Shaping a minibinder to a SnoaL-like domain

How does a small protein grip a surface that offers few large side chains to hold? The site considered here, on a SnoaL-like domain-containing protein from Actinomycetes, consists of a loop of mostly nonpolar residues and an alanine-rich helix studded with charges. A partner has to cover the nonpolar parts while accommodating the charged groups and exposed backbone among them.

The target sequence is: MTTREDAAATVELVRRMQECFNSRRFDQAADLHTPDFFSHPLGVPGFEAGKAAWRALVARFPDIRVVAQDILVDGDKAAVRSTVEGITGPDGDVRPMLFEIFRIDDGRFAEMWGASTGFPPAASPEDVAAG

The starting binder, 88 residues long, is: MKELTKEQMKYLFKLAVNLGDLLGFGDADNEALEEALKEAFMGYFDIEEDDPAVKEIEKFLKKALKEFAKFLKKGGKNAKEFLKALEQ

Predicted complex (target, then binder):
């Protein structure tokens, strides 16, 4: 495979992962990850944790959708910048930004790092409701 | 299988606190968060639904999320700070 063909396969992998999330077909995403896949934001191994994160996220934001804006591939790494749709904050709709780096092994996600910005604050309506 | 191992407790506590921090606590979806965390833990450790440990998992999850929520309400910043403080 050429470097260009390897990069195209990695881009396809990222797009397939986002398709699984956006269509709520979470179990189909499991095969896109190595058995020992590790999520640094969640701090634990296994895609089961990532699937839990996806389910919880959809439960909180039922219309959530992730749209890749940049997919940059170099060697065994992919850097992905995505916008997040379907998020409503206290001052109206917002469009958070998601930044991820993936390590790829045998055509599957083996490790990821990530951060986001622009999500509405975590729930503190108990404090407001009490006041 | 009555009791969670040290490694299982560490996994579950890390996951619950980190995911709770990312998504927030105290909204109408806390039950969904708890269920998702339970399913992830059971899937990762191959725990069946009829295992006696399931009730222990549920109790541990509720406690972990409550303790983290208390930490945040008292002015704590995030999961990383909370997990570090517990190691003290």
């Amino acid at each position: 495979m050429t470097t260009r063909e390897d990069a195209a396969a990695t881009v396809e992998l990222v797009r397939r992962m986002q398709e699984c999330f956006n269509s709520r077909r979470f179990d189909q995403a499991a095969d896109l990850h190595t058995p020992d896949f590790f999520s640094h934001p969640l701090g634990v191994p296994g895609f089961e944790a990532g699937k839990a994160a996806w389910r919880a996220l959809v439960a909180r934001f039922p219309d959530i959708r992730v749209v890749a804006q940049d997919i940059l591939v170099d060697g065994d790494k992919a850097a992905v910048r995505s916008t997040v749709e379907g998020i409503t904050g206290p001052d109206g709709d917002v469009r958070p930004m998601l930044f991820e780096i993936f390590r790829i092994d045998d055509g599957r996600f083996a490790e990821m790092w990530g951060a986001s910005t622009g999500f509405p604050p975590a729930a503190s309506p108990e404090d407001v409701a009490a006041g | 299988m009555k009791e969670l191992t040290k490694e299982q407790m560490k996994y579950l506590f890390k996951l619950a606190v980190n995911l709770g921090d990312l998504l927030g606590f105290g909204d109408a979806d806390n039950e969904a968060l708890e269920e998702a965390l339970k399913e992830a833990f059971m899937g990762y450790f191959d725990i069946e639904e009829d295992d006696p440990a399931v009730k222990e998992i549920e109790k541990f999850l509720k406690k972990a999320l409550k303790e983290f929520a208390k930490f945040l309400k008292k002015g704590g910043k995030n999961a990383k700070e909370f997990l570090k403080a517990l190691e003290q």

All structures and outcomes described here are predictions, and none comes from a binding experiment.

In the starting model, the binder's first helix lays Y11, L15, N18, L19 and L23 across the target, from the loop around L42 and V44 to the helical residues A49, A53 and L57. The second helix contributes A36, E39 and Y44, and binder D27 pairs with target R60. Each mutant is made from the current lead, the best design so far, and is compared with it.

The first mutant carries L15F. Binder L15, in the first helix, rests against target L42, V44 and A49. The swap is disfavored by the calculation. Phenylalanine still meets V44 and A49 but no longer L42. Both side chains are hydrophobic, so the likely problem is shape: a broad, rigid ring may fit this space less well than branched leucine.

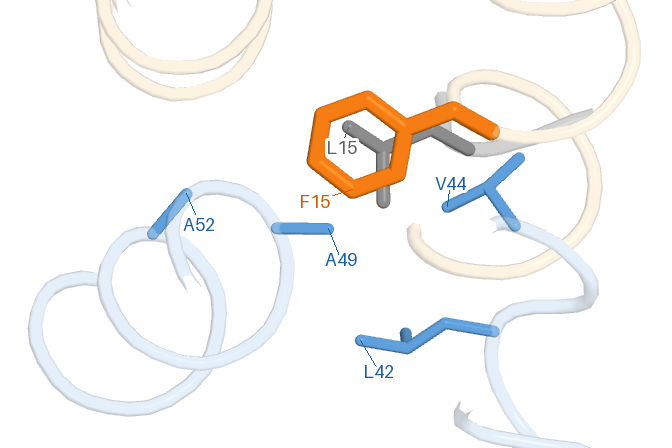
Binder L15F beside target L42, V44, A49 and A52, with the old side chain gray, the new one orange and target residues blue. These views use one predicted model apiece and draw its polar contacts as dashes; the text follows the consensus of the predictions, so the two can differ.

A40Y changes an alanine in the binder's second helix that only grazes target E48, A49 and A52. The calculation strongly disfavors this mutant, and no reliable bound arrangement emerges. Light contact need not mean spare room. The alanine probably sits where the two proteins approach closely, and a tyrosine would force them apart.

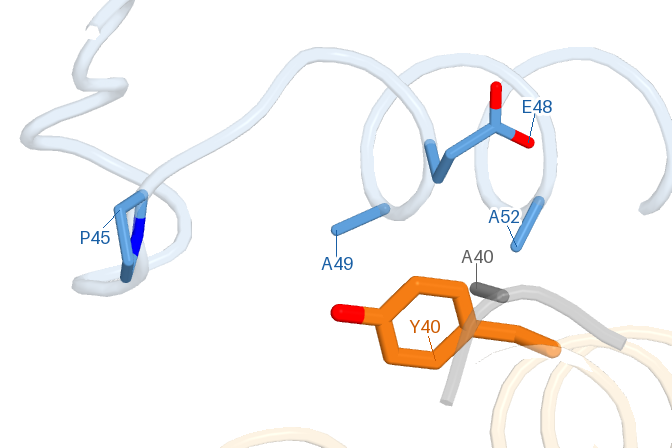
Binder A40Y with target P45, E48, A49 and A52.

K14E and Y44L come together. Binder K14, in the first helix, brushes target L42, G43 and V44, while binder Y44, in the second, lies against target P45 and G46. The pair is heavily disfavored, and the binder can no longer be placed with confidence. Aromatic rings stack well on proline and glycine, so losing the tyrosine is a plausible cause. The charge reversal at position 14 could also be responsible, and this mutant cannot separate the two.

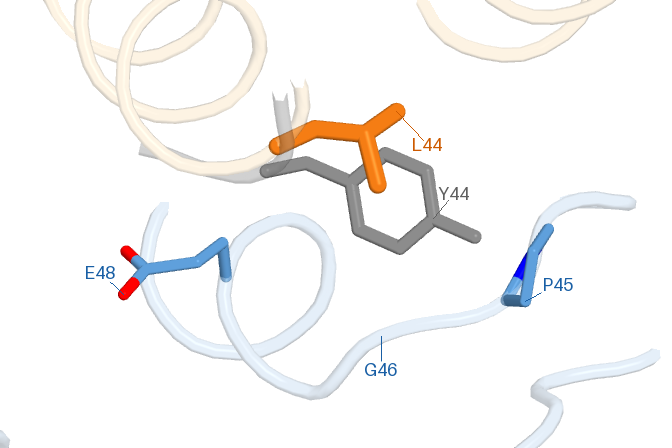
Binder Y44L, laid onto the earlier design's pose, with target P45, G46 and E48.

E39D shortens a glutamate in the binder's second helix that forms a salt bridge with target R55. The calculation is essentially indifferent. Aspartate keeps the charge but makes no lasting contact with the target, presumably for lack of reach. This suggests that the bridge contributes little, as is common for ion pairs that compete with water. The starting design remains the current lead.

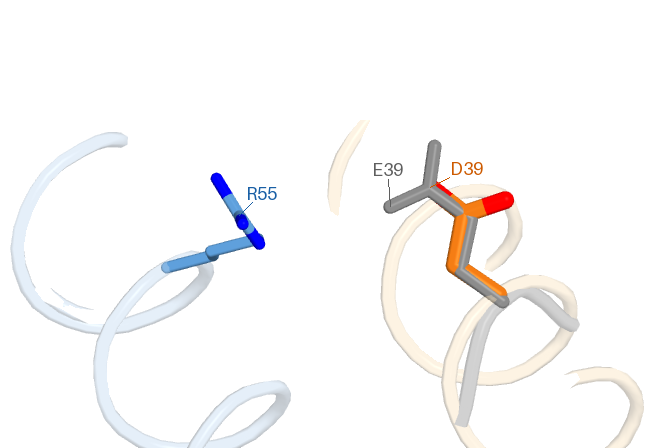
Binder E39D with target R55.

F25L alters the loop after the binder's first helix, where the phenylalanine makes only glancing contact with target A123. This swap is neither favored nor disfavored. Leucine has no consistent target contact, and the binder shifts its position. The ring appears to offer nothing that another hydrophobic side chain cannot, and the swap is not kept.

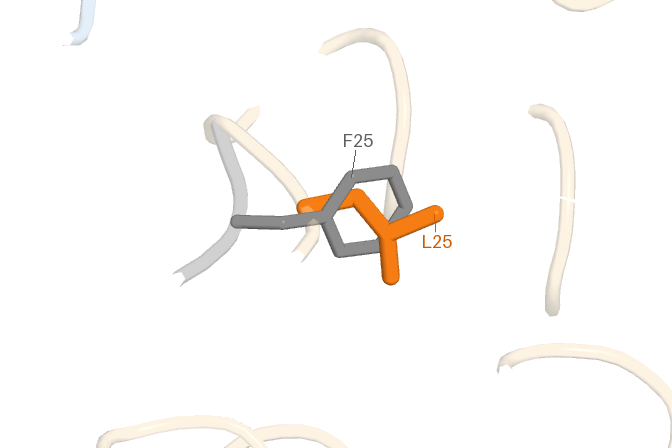
Binder F25L, with no target residue close enough to be drawn.

The next mutant combines M42L in the binder's second helix with E81D in its fourth. Neither original residue is in regular contact with the target. The result is about level with the current lead. The new residues also stay clear of the interface, though target R60 gains a salt bridge with binder D29 and loses its hydrogen bond to the backbone of binder L23. These changes may offset each other, or both may be minor. Neither swap is carried forward.

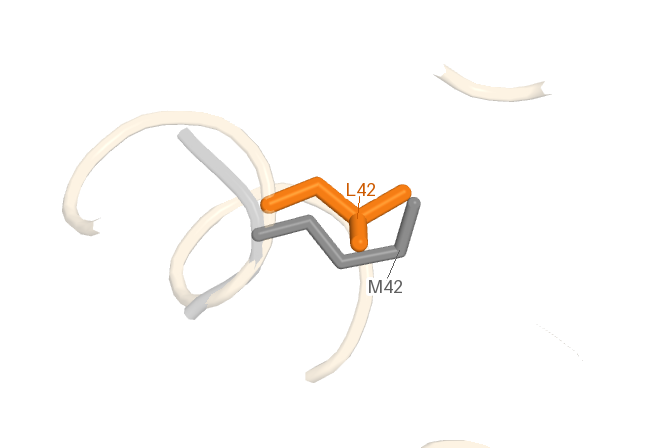
Binder M42L, with no target residue near enough to show.

L37F enlarges a residue in the binder's second helix that has no steady hold on the target. The calculation disfavors it. Phenylalanine makes no such contact either, but binder L15 comes away from target L42. The larger ring may disturb how the binder's helices pack together, an effect that could spread to the binding face.

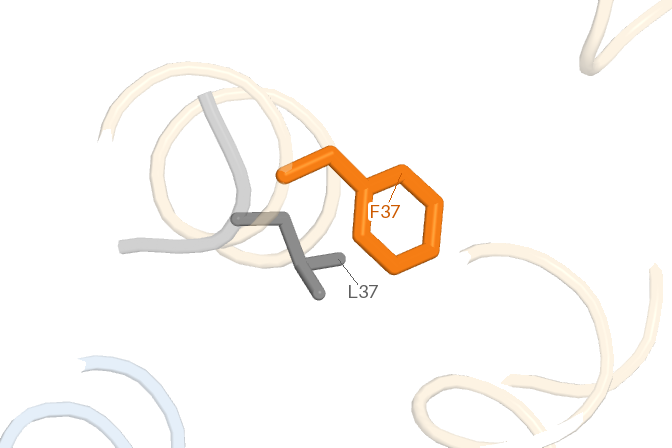
Binder L37F, with no target residue within drawing range.

F25N returns to the binder's loop phenylalanine, which skims target A123. This mutant is favored by the calculation and becomes the current lead. Asparagine forms no persistent contact with the target, but binder L22 now settles against target P41. Since leucine at position 25 makes no difference, simply removing the ring does not seem to be enough. A small polar residue that readily adopts turn conformations may suit the loop better and help seat the end of the neighboring helix.

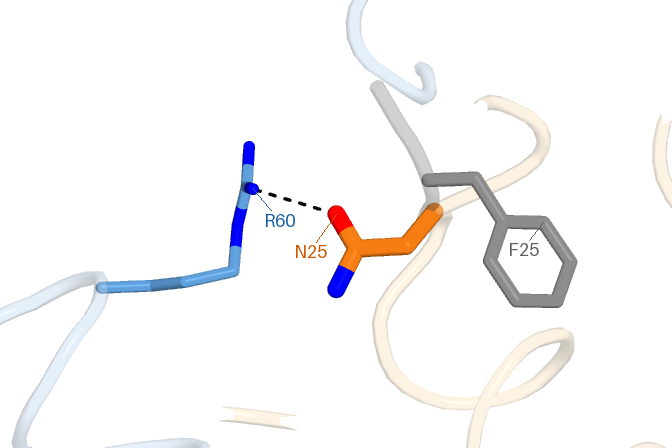
Binder F25N with target R60.

L22Q replaces the leucine in the binder's first helix that now leans on target P41 and L42. The swap is disfavored. Glutamine makes a hydrogen bond to the backbone of P41, but the packing against both residues disappears. An amide must give up bonds to water to make such a bond, so the net gain is probably too small to repay the lost nonpolar contact.

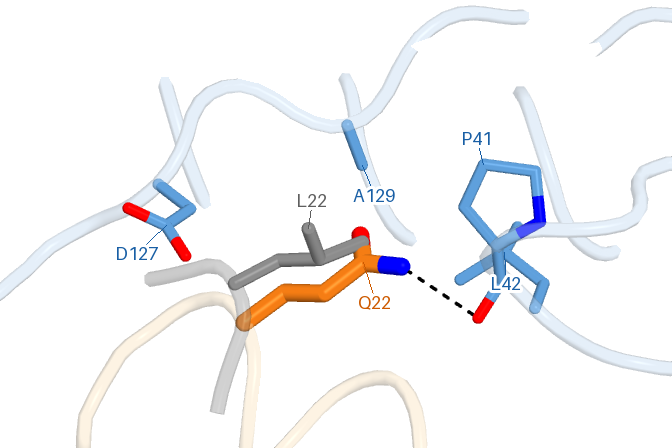
Binder L22Q with target P41, L42, D127 and A129.

G20A, in the binder's first helix, is paired with D46K, in the loop after its second. Neither old residue engages the target consistently. The calculation favors the combination, and both swaps pass into the current lead. The new residues make no steady target contacts, so the interface offers no direct explanation. Alanine generally stabilizes a helix relative to glycine, and lysine changes the binder's surface charge. Either could help, and neither can be credited alone.

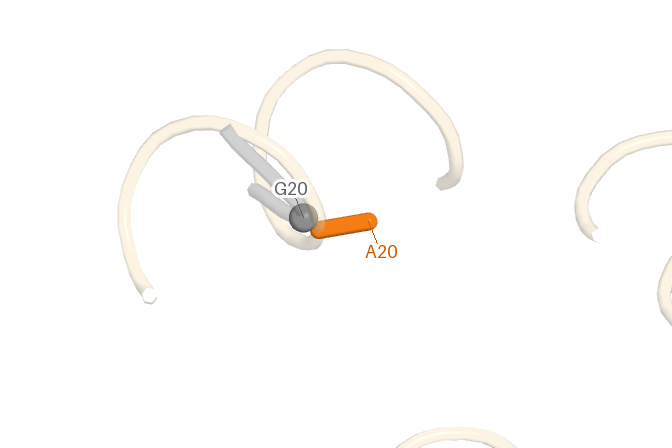
Binder G20A, with no target residue close enough to appear.

Another mutant joins L19Q with E39M. Binder L19, in the first helix, nestles against target L42, A52 and A53, while binder E39 now only brushes target R55. This pair is disfavored by a wide margin. Glutamine still meets L42 and A53 and forms a hydrogen bond to the backbone of target A49, while methionine just reaches target E48 and R55. The binder moves, separating its L15 from target L42 and its L23 from target A56. A polar amide in the middle of a nonpolar patch is the likelier culprit, given that E39D was tolerated, but a cost from methionine cannot be excluded.

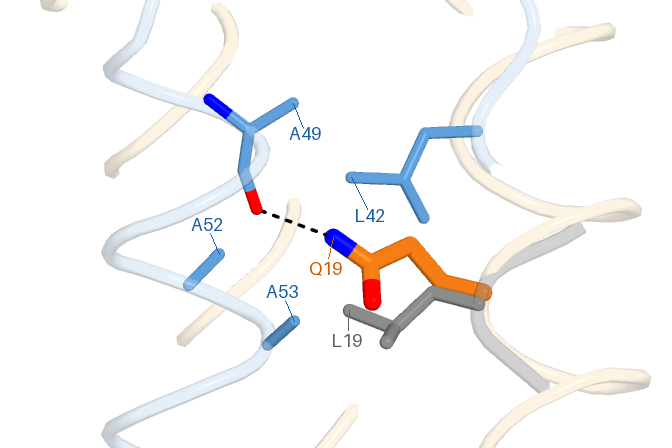
Binder L19Q with target L42, A49, A52 and A53.

A40K places a lysine in the binder's second helix, where the alanine now sits against target E48. The calculation again disfavors the mutant strongly, yielding no trustworthy complex. A positive charge beside a glutamate looks attractive on paper, but the side chain first has to fit. Tyrosine and lysine differ greatly in chemistry and are both much larger than alanine, which points to size as the limit here.

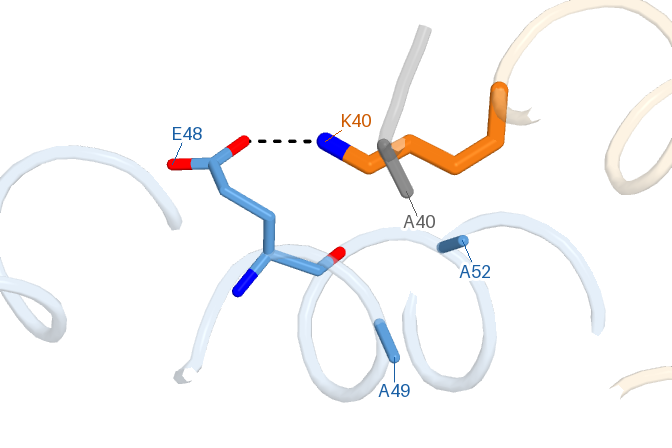
Binder A40K with target E48, A49 and A52.

F60L lies in the binder's third helix, where the phenylalanine has no regular contact with the target. The swap is favored and joins the current lead. Leucine likewise stays off the target, and binder L15 actually loses its contact with target L42, so the contacts do not account for the gain. Better packing within the binder is one possibility.

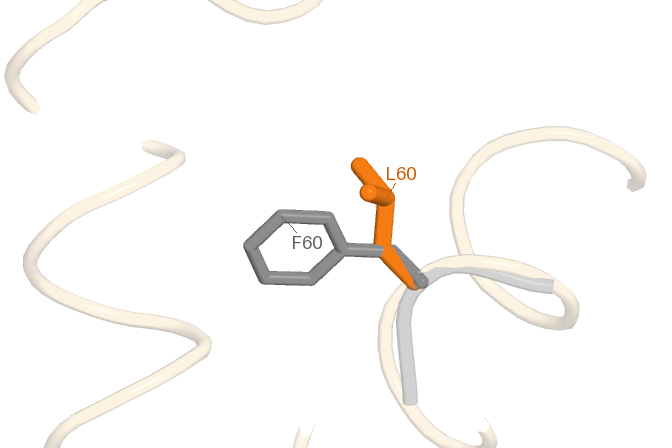
Binder F60L, with no target residue nearby to draw.

G24N adds a side chain to a binder loop glycine that lightly touches target A122. The calculation shows no real preference. Asparagine packs against A122 and the binder shifts, but the added contact brings no evident benefit, perhaps because it lies at a flexible edge of the site. The current lead keeps its glycine.

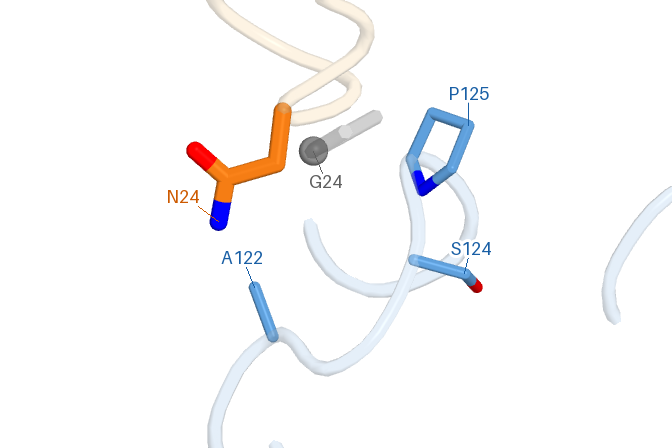
Binder G24N with target A122, S124 and P125.

G24N is then combined with A85K. The binder's glycine skims target A122 as before, and its A85, in the fourth helix, has no stable target contact. Once more the outcome is roughly unchanged. Asparagine again rests on A122, lysine finds no lasting partner on the target, and binder L23 loses contact with target A56. With G24N neutral alone, A85K appears to matter little too. Neither is retained.

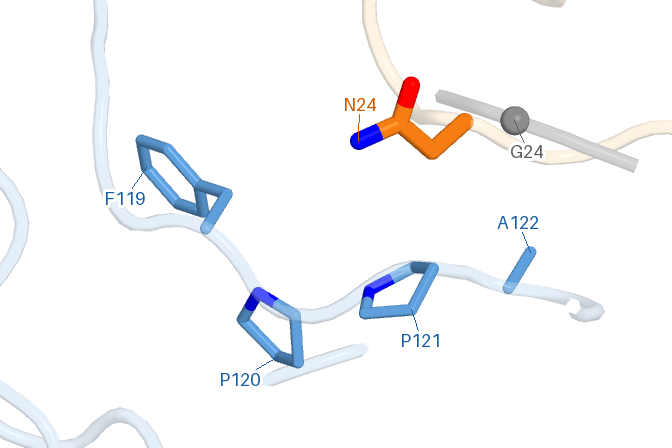
Binder G24N with target F119, P120, P121 and A122.

L15F is now tested in the current lead, where binder L15 contacts target V44 and A49. It is disfavored by the calculation in this setting too. Phenylalanine keeps both contacts, but binder K14 parts from target V44 and binder A36 from target A52. Contact between position 15 and target L42 is already absent here, so its loss cannot be the general explanation. Both L15F mutants fit the idea that the ring is too bulky and nudges neighboring residues off the target.

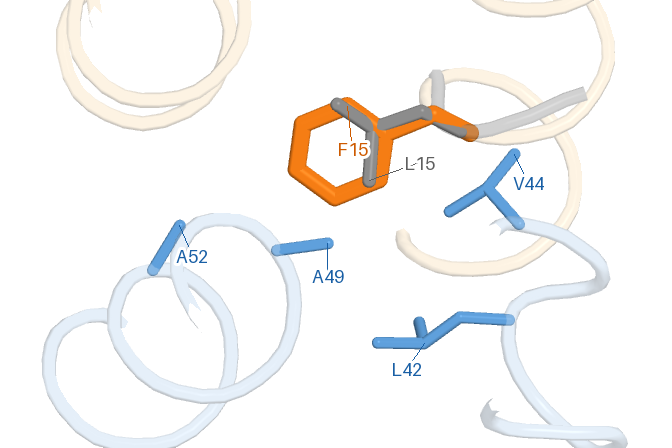
Binder L15F in the current lead, with target L42, V44, A49 and A52.

The best design overall carries G20A, F25N, D46K and F60L. The calculation favors it greatly over the start and models its interface with confidence.

Its sequence is: MKELTKEQMKYLFKLAVNLADLLGNGDADNEALEEALKEAFMGYFKIEEDDPAVKEIEKLLKKALKEFAKFLKKGGKNAKEFLKALEQ

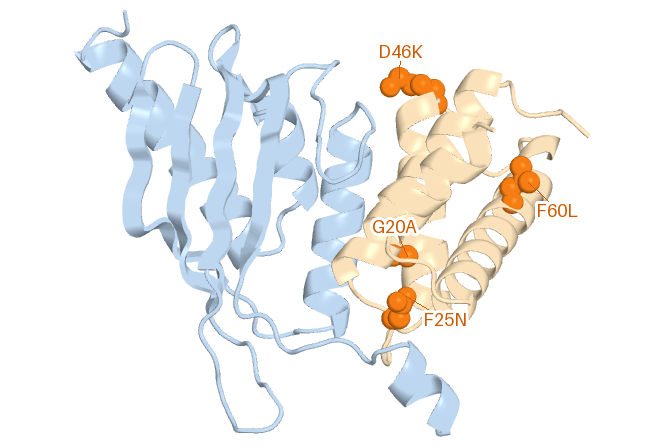
The final complex, with the target pale blue, the binder pale orange and the side chains that differ from the start as orange spheres.

For this target, the predictions favor a close-fitting, mostly nonpolar face of moderately sized side chains. Binder leucines form its center: L15 on target V44 and A49, L19 on L42, A52 and A53, L22 on P41 and L42, and L23 on A56 and L57. Small binder residues suit the close approach to the target helix, with A40 against E48 and A36 against A52. Binder Y11 and Y44 cover the region around target P45, and binder K14 rests on target V44.

In the model, hydrogen bonds run from binder Y11 and N18 to the backbone of target P45 and L42, respectively, and from the backbone of binder L23 to target R60. The salt bridge between binder E39 and target R55 appears dispensable. Binder Y11, N18, L23 and A36 are never swapped, so their roles rest on the modelled contacts alone.

The predictions argue against large side chains at binder position 40, phenylalanine at 15 or 37, and glutamine at 22 and probably 19, even where it adds a hydrogen bond. They also warn against making K14E and Y44L together. All the retained swaps lie at positions without steady target contact, so the favored approach is to preserve the contact face and refine the loops and helices that support it.